# Design review: a minibinder against a DUF1330 domain-containing protein

The target is a DUF1330 domain-containing protein from Alphaproteobacteria, and the binder is an 86-residue minibinder.

Target sequence: MAAYVIFDAPPGGDLEAMKPYREKAWDTLVPYGGRPIVRTGDIEVREVRRDKSWTPTRLLIIEFPTLAAARAWHESPEYQALLPLRLNARGPDNMLIVGGVAD

Starting binder sequence: EALPPKVQPWVAELTDDQFRVFVQIQADDFAEMIEEARQAGRSGRLSPAEARRRMRELRRDARATARALRRVDRERRRRARRGGGQ

This is the structural model for those sequences.
């Protein structure tokens, strides 16, 4: 079953420092079959649980063929080599790996 | 710079909807970089001349990327017709 990587990734940060990540991150998805399916800032928060807050500004959703593929991509040496560039340029995004219906 | 050679065949395999999302991601990236360069010129982090030069370079790169995406889109549509894109 498909799995989804969801980034709540606002614009900003040190965009020059971010450049090598932007240039190379898509290469890292190729062997794992990741495909972008949503990129939007058109987000309407209709309800928030009283004991939590969530203020997403821009979402990117990448579909993978399986949960194992999404995990393998995130753990891959190629992606992990790029991740510090993003973290140093703007800090962590909120990022989730979400499984679909199992079987 | 334009699309890396190893990304081009992957882009060619995207569906219409996925391709539109990828195009939007590229457009957003360039727009953000151009805006940052403009703000750097206004704030004094860059001289006005350097800010203008950086913005010109980014606009040129955006156009080159758009041309590369149009070429790959032609190949993408061709593969969908030939490969029985079920």

Every structure and every binding outcome described here is a computed prediction; nothing has been measured in a laboratory.

## Step 1: E1S + E32D + E36Q

The E1S + E32D + E36Q variant is predicted to bind the target better than the starting design, so it becomes the parent. In the starting design, Glu32 and Glu36 on binder helix 2 meet target loop residues: Glu32 touches Pro11 and forms a salt bridge with Arg58, while Glu36 lies against Leu15. Asp32 keeps both of its predecessor's contacts. Gln36 stays on Leu15, and its side chain adds hydrogen bonds to the backbone of target Gly13 and Leu15. Ser1, in the binder's N-terminal loop, makes only a marginal contact with target Lys19. The new hydrogen bonds probably help, since a neutral amide suits exposed backbone, but the three substitutions came together and their shares can't be separated.

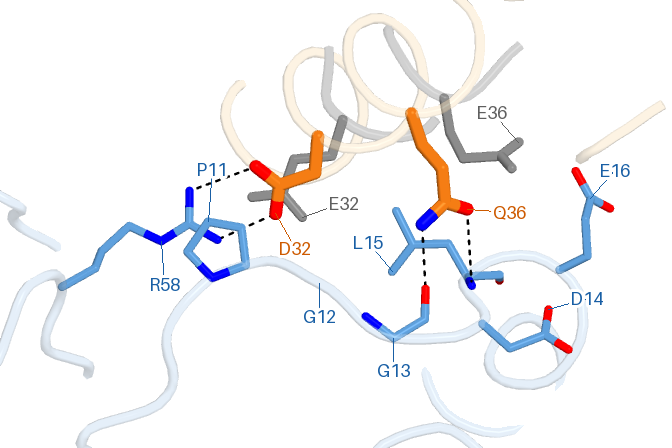
Binder substitutions E36Q and E32D near target Pro11, Gly13, Leu15 and Arg58, with old side chains in gray, new ones in orange and target residues in blue. In every panel, a dashed line is a polar contact in that particular model; a bond that most other predictions lack is treated as absent in the text.

## Step 2: P5R + F22M + R54K

For the binder in complex with the target, P5R + F22M + R54K is predicted to be a strongly affinity-reducing change, and the parent stays. In the parent, Phe22 on helix 2 rests on target Trp26, Arg54 on helix 3 pairs with target Glu16, and Pro5 on helix 1 has no lasting contact. The variant yields no dependable model of the complex, so its new contacts can't be read. One plausible factor is the loss of an aromatic ring beside Trp26. Lysine keeps the positive charge at position 54, and the test doesn't show which substitution does the damage.

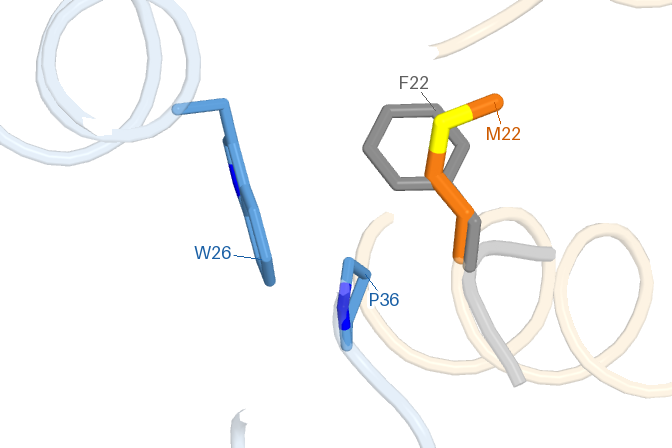
Binder substitution F22M beside target Trp26 and Pro36.

## Step 3: L3M + P4V + V21K

Adding L3M + P4V + V21K to the binder should make binding much weaker, according to the prediction, and the parent is kept. Val21 sits on helix 2 against a target strand, touching Pro36, Ile37, Val38 and Arg39. Leu3 only grazes target Lys19 and Glu23, and Pro4 has no steady contact. No trustworthy binding pose emerges for the variant. The likeliest problem is Lys21, which would bring a positive charge to a largely nonpolar patch that also includes an arginine, though the two loop changes are not ruled out.

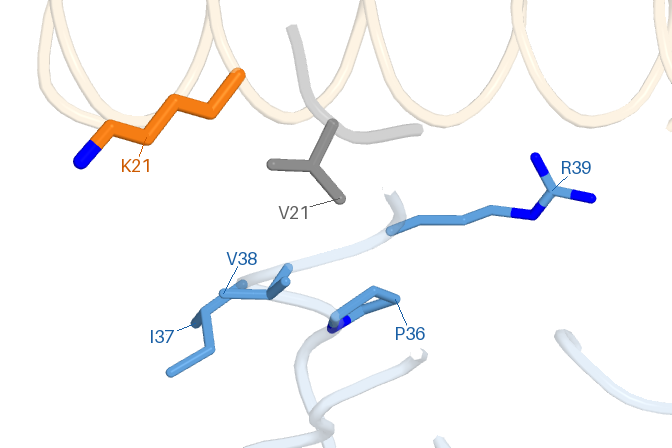
Binder substitution V21K facing target Pro36, Ile37, Val38 and Arg39.

## Step 4: D28P

Should the binder carry D28P, its affinity for the target is predicted to fall sharply; the parent remains. Asp28, on helix 2, touches target Arg39 and Arg58 and forms salt bridges with both. Proline can't replace that negative charge, and the model no longer places the binder convincingly. Because this is a single substitution, the predicted loss belongs to position 28. Losing the charge between two arginines is a reasonable explanation, although proline is also a poor fit inside a helix.

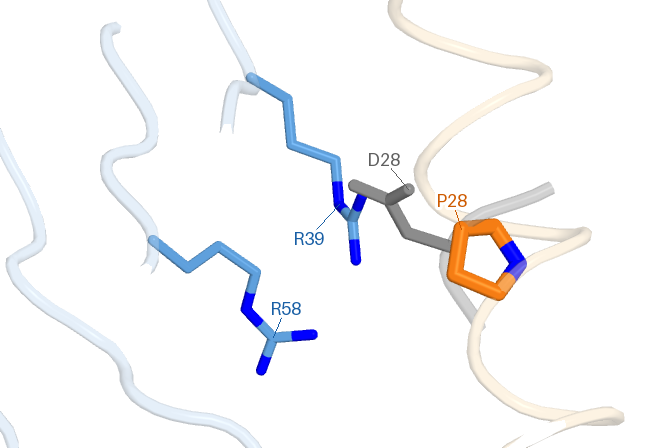
Binder substitution D28P near target Arg39 and Arg58.

## Step 5: D61E

The D61E variant is predicted to bind the target about as well as the parent, which is therefore retained. Asp61 is on helix 3 and has no steady target contact; Glu61 has none either. The substitution keeps the negative charge and merely lengthens the side chain, which fits a neutral result. Elsewhere, binder Asp29 gains a salt bridge with target Arg22, but this brings no clear predicted benefit.

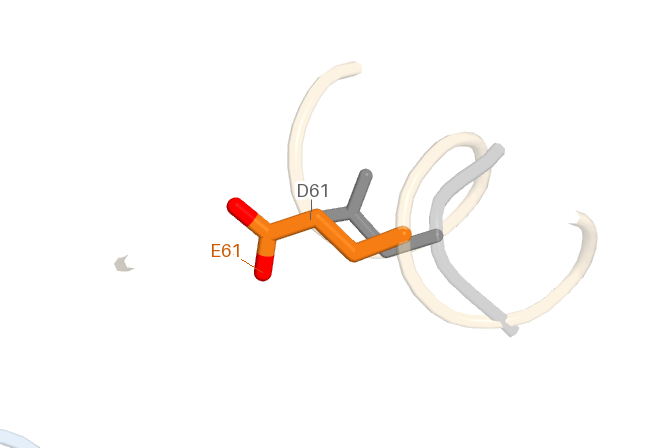
Binder substitution D61E, with no target residue close enough to be drawn.

## Step 6: I25Q

For the binder in complex with the target, I25Q is predicted to be a severely affinity-reducing change, so the parent stands. Ile25 is on helix 2 and touches target Trp26, Pro36, Arg39 and Leu60. With Gln25 the predicted complex is too uncertain to interpret. The inference is simple: a polar amide is a poor substitute for a nonpolar side chain among Trp26, Pro36 and Leu60. As the only substitution, I25Q carries the whole predicted loss.

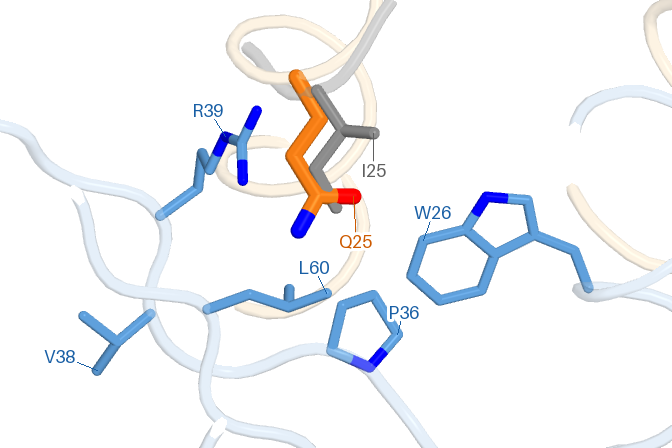
Binder substitution I25Q, laid onto the earlier pose, near target Trp26, Pro36, Arg39 and Leu60.

## Step 7: F22M + Q24S + D32E

Adding F22M + Q24S + D32E to the binder should make binding far weaker, by prediction, and the parent is unchanged. In the parent, three helix 2 residues are involved: Phe22 covers target Trp26, Gln24 touches target Arg39, and Asp32 contacts Pro11 while pairing with Arg58. The variant's interface can't be modelled reliably. Glu32 retains the acidic charge, so charge loss there is not the explanation. Removing the ring at position 22 and shortening position 24 are both candidates, and this test can't choose between them.

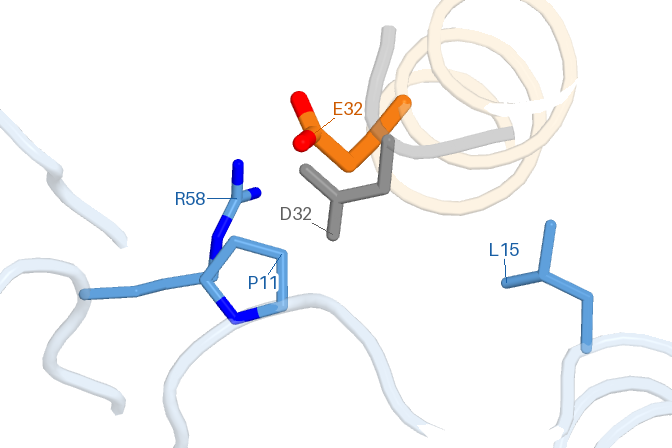
Binder substitution D32E near target Pro11, Leu15 and Arg58.

## Step 8: P5R + Q18M + D32K

Should the binder carry P5R + Q18M + D32K, its affinity for the target is expected to drop steeply; the parent carries on. Gln18 on helix 2 lies against target Arg35, and Asp32 forms its salt bridge with Arg58. Pro5 again starts without a steady contact. The model gives no clear answer about how this variant would sit. Lys32 reverses the charge facing Arg58, turning attraction into likely repulsion, which is the most straightforward reason available. The other two substitutions may contribute.

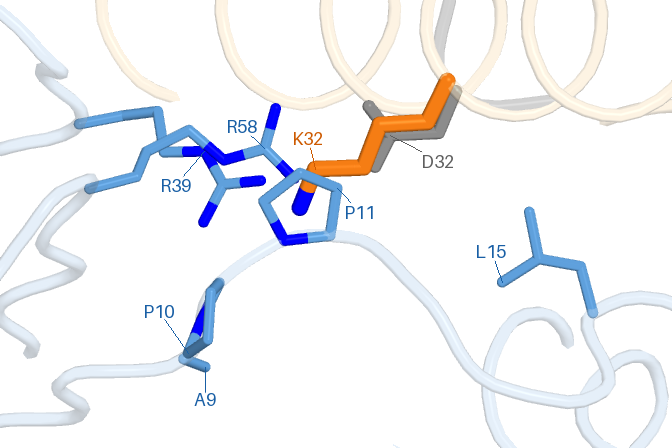
Binder substitution D32K, laid onto the earlier pose, near target Pro11 and Arg58.

## Step 9: L3I + W10F + Q26P

The L3I + W10F + Q26P variant is predicted to bind the target much worse, leaving the parent in place. Trp10 on helix 1 contacts target Trp26, Val30, Arg35 and Pro36. Leu3 and Gln26 have only fleeting contacts, the latter with Trp26. No well-defined complex is predicted for the variant. Phe10 is aromatic but smaller than tryptophan, so it may cover less of this surface. Proline at helical position 26 is another possible cause, and the combination leaves the matter open.

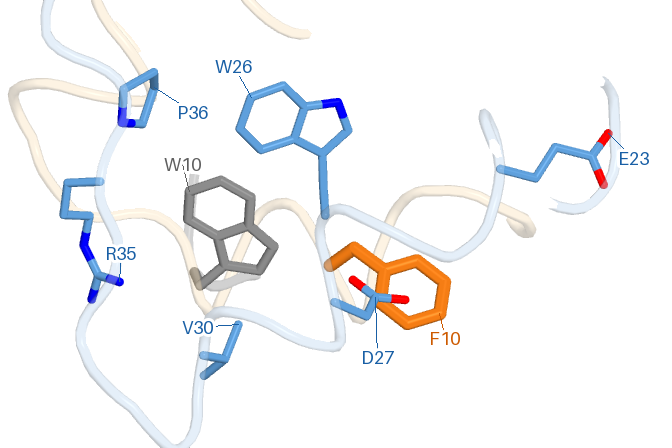
Binder substitution W10F, laid onto the earlier pose, near target Trp26, Val30, Arg35 and Pro36.

## Step 10: W10Y + F22Y + D32E

For the binder in complex with the target, W10Y + F22Y + D32E is predicted to be a heavily affinity-reducing change, and the parent holds. Here the modelled contacts can be compared. Tyr10 keeps target Trp26, Val30 and Arg35 and hydrogen-bonds to the backbone of Gly34, but loses Pro36. Tyr22 still touches Trp26, and Glu32 preserves the contacts with Pro11 and Arg58. Asp29 gains a salt bridge with Arg22, while Gln8 loses Asp27, Gln24 loses Arg39 and Asp28 no longer packs against Arg58. The smaller ring at position 10 may matter, but so much survives that the contacts don't fully explain the size of the drop.

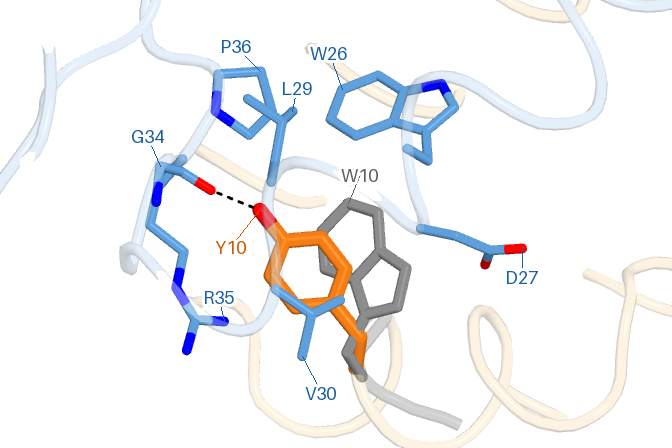
Binder substitution W10Y near target Trp26, Val30, Gly34, Arg35 and Pro36.

## Step 11: Q18N + M33I + Q36F

Adding Q18N + M33I + Q36F to the binder should make binding markedly weaker, the prediction says, so the parent persists. All three positions are on helix 2. Gln18 touches target Arg35, Met33 touches Leu15 and Arg22, and Gln36 contacts Leu15 and hydrogen-bonds to the backbone of Gly13 and Leu15. The variant's pose is unresolved. Phe36 can't make those side-chain hydrogen bonds, a likely cost, but the shorter Asn18 and the reshaped residue 33 could also be responsible.

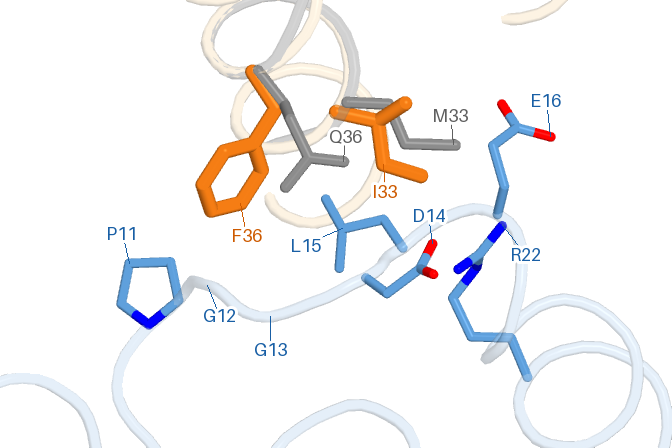
Binder substitutions Q36F and M33I, laid onto the earlier pose, near target Gly13, Leu15 and Arg22.

## Step 12: I25F

Should the binder carry I25F, its affinity for the target is predicted to fall by a wide margin; the parent is kept. Phe25 still touches target Trp26, Arg39 and Leu60, but Ile25's contact with Pro36 disappears. Away from the substitution, Gln8 loses Asp27 and Asp28 loses its salt bridge with Arg58. The bulkier ring probably fits this site less well than isoleucine. This single substitution shows that a nonpolar side chain alone is not enough at position 25.

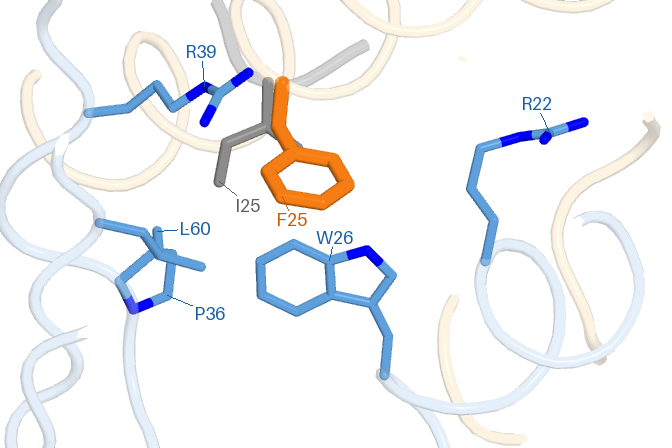
Binder substitution I25F near target Trp26, Pro36, Arg39 and Leu60.

## Step 13: V21I + I25M + D28Q

The V21I + I25M + D28Q variant is predicted to bind the target far less well, and the parent remains in use. Val21 and Ile25 supply nonpolar contacts to the target, the first along Pro36 to Arg39 and the second around Trp26, Pro36, Arg39 and Leu60. Asp28 pairs with Arg39 and Arg58. The prediction offers no firm pose for the variant. Gln28 is neutral and gives up both salt bridges, a sensible partial reason; the effects of the two conservative nonpolar changes remain unknown.

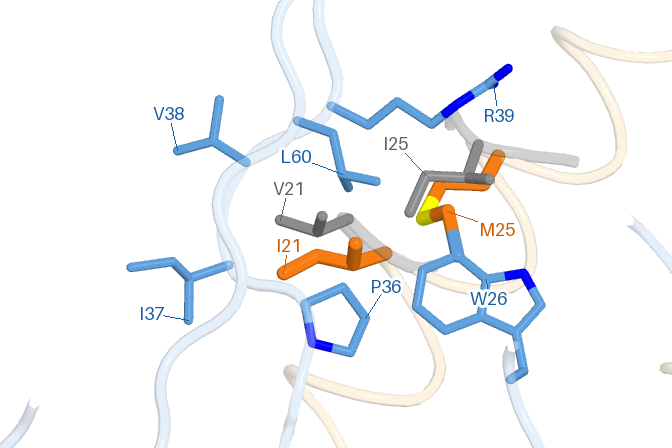
Binder substitutions I25M and V21I near target Trp26, Pro36, Ile37, Val38, Arg39 and Leu60.

## Step 14: L3Y + I25A + Q26V

For the binder in complex with the target, L3Y + I25A + Q26V is predicted to be a profoundly affinity-reducing change, so the parent is not replaced. Ile25 is the main contact residue of the three, while Leu3 and Gln26 meet the target only in passing. The modelled complex is again too doubtful for its contacts to be read. Ala25 is nonpolar but much smaller, so it probably leaves the surface around Trp26 and Leu60 underfilled. The accompanying substitutions prevent a firm assignment.

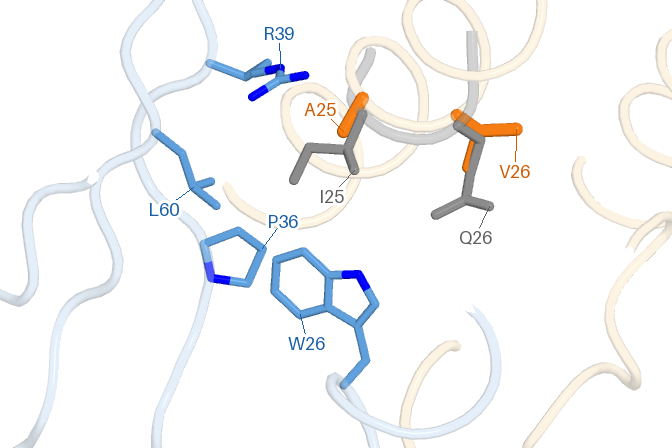
Binder substitutions I25A and Q26V, laid onto the earlier pose, near target Trp26, Pro36, Arg39 and Leu60.

## Step 15: Q18M + I25P + M33V

Adding Q18M + I25P + M33V to the binder should make binding a great deal weaker, as modelled, and the parent stays put. Three contact positions on helix 2 change at once: Gln18 at target Arg35, Ile25 at Trp26, Pro36, Arg39 and Leu60, and Met33 at Leu15 and Arg22. The variant has no settled predicted arrangement on the target. Proline in the middle of a helix is a probable source of trouble, but no single substitution can be held responsible.

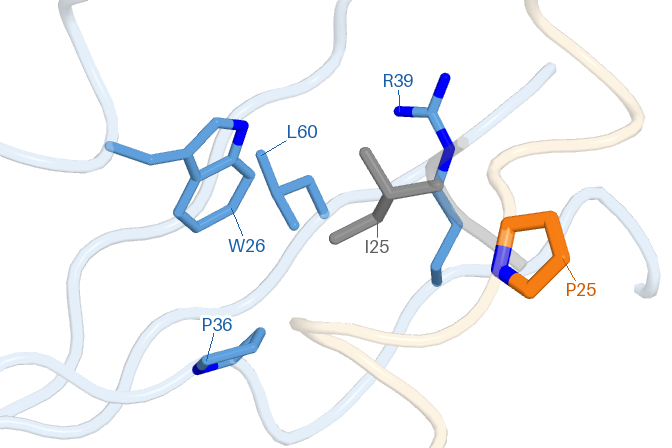
Binder substitution I25P, laid onto the earlier pose, near target Trp26, Pro36, Arg39 and Leu60.

## Step 16: Q18E

Should the binder carry Q18E, its affinity for the target is predicted to decline greatly; the parent continues. Gln18 rests against target Arg35. Glu18 is similar in size and adds a negative charge, which by simple attraction might seem welcome beside an arginine. The predicted complex is nevertheless ill-defined, and the known contacts don't explain why. The result does isolate position 18 as sensitive to this substitution.

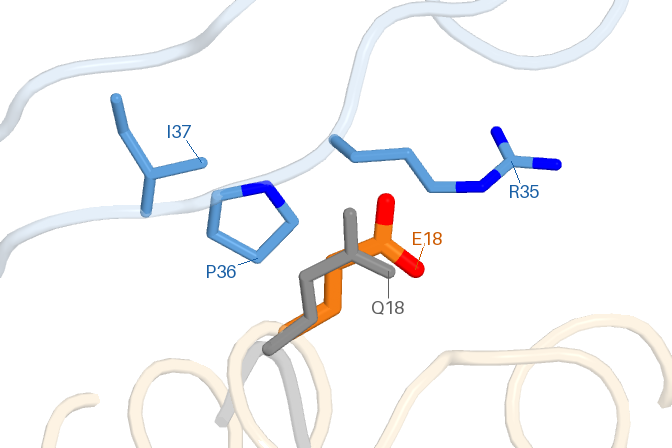
Binder substitution Q18E, laid onto the earlier pose, near target Arg35, Pro36 and Ile37.

## Step 17: P4S

The P4S variant is predicted to bind the target better, and it becomes the new parent. Pro4, in the N-terminal loop, has no steady target contact, whereas Ser4 forms a hydrogen bond with target Asp27. Nearby, Lys6 now touches Asp27 and Val7 touches both Trp26 and Asp27, while Gln8 gives up Asp27. A small polar side chain beside an acidic residue is a credible reason for the gain, and here the substitution stands alone.

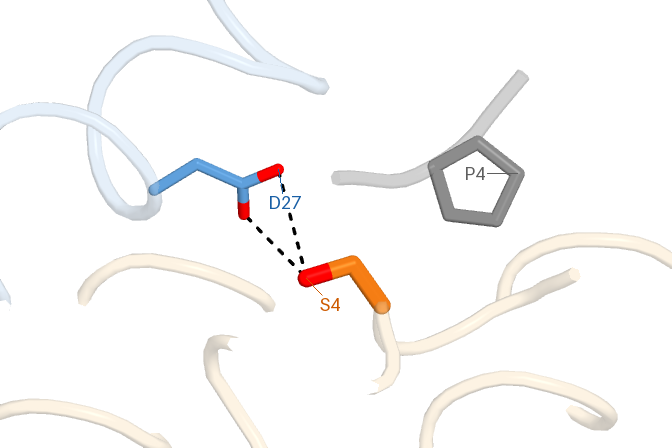
Binder substitution P4S near target Asp27, with the old binder laid onto the new pose.

## Step 18: P9A + D61E + A68T

For the binder in complex with the target, P9A + D61E + A68T is predicted to be an affinity-enhancing change, and it is carried forward. Ala9 on helix 1 and Thr68 on helix 3 make no steady target contacts, like the residues they replace. Glu61 now forms a salt bridge with target Lys19, though it also lies near the like-charged Glu23. Asp29 gains a salt bridge with Arg22, and Met33 trades Leu15 for Lys19. The added charge pairing may help, but D61E alone was neutral in step 5, so the credit stays shared.

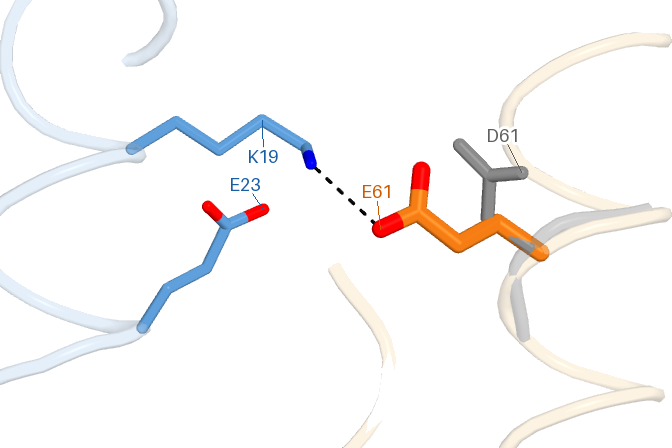
Binder substitution D61E near target Lys19 and Glu23.

## The resulting design

The best design is the product of step 18. It carries E1S, P4S, P9A, E32D, E36Q, D61E and A68T, and its predicted affinity is far better than that of the starting design.

Final binder sequence: SALSPKVQAWVAELTDDQFRVFVQIQADDFADMIEQARQAGRSGRLSPAEARRRMRELRREARATARTLRRVDRERRRRARRGGGQ

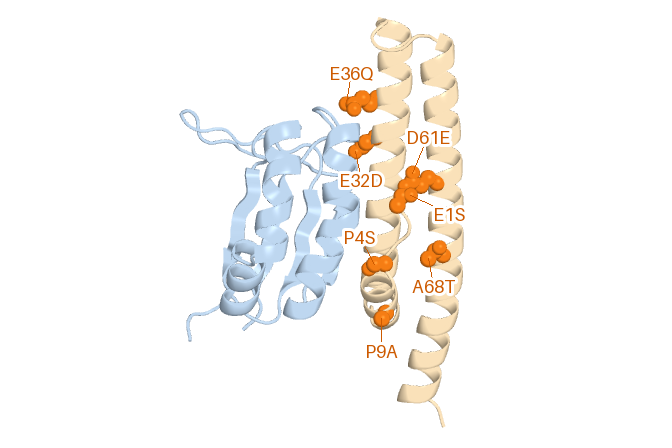
The whole final complex, with the target in pale blue, the binder in pale orange and the side chains that differ from the start as orange spheres.

## What this target wants from a binder

The predictions favor a nonpolar core on helices 1 and 2, set against target Trp26, Pro36 and the neighboring strand residues. Position 25 is the clearest case: isoleucine is favored, and glutamine and phenylalanine each fail alone. Alanine, methionine and proline fail only in combinations. Trp10, Phe22 and Val21 also look worth keeping, although every test of them included other substitutions.

Around that core, the target's arginines favor acidic partners. Asp28 serves Arg39 and Arg58, and D28P alone is strongly unfavorable. An acid at position 32 suits Arg58; aspartate is in the best design, while the glutamate and lysine tests there are confounded. Charge is not a universal rule, however: at position 18, beside Arg35, glutamine is favored and glutamate alone fails.

At the edges, polar side chains that can hydrogen-bond look useful. Ser4 opposite Asp27 has the cleanest support, and Gln36 at the Gly13 to Leu15 backbone is promising but was tested only alongside other changes. Glu61 can reach Lys19, yet its benefit is unproven on its own.

The predictions advise against polar or oversized replacements at position 25, loss of the acid at position 28, and proline within helix 2. Substitutions at contact positions are best tested singly, since most of the combinations here leave the cause unresolved.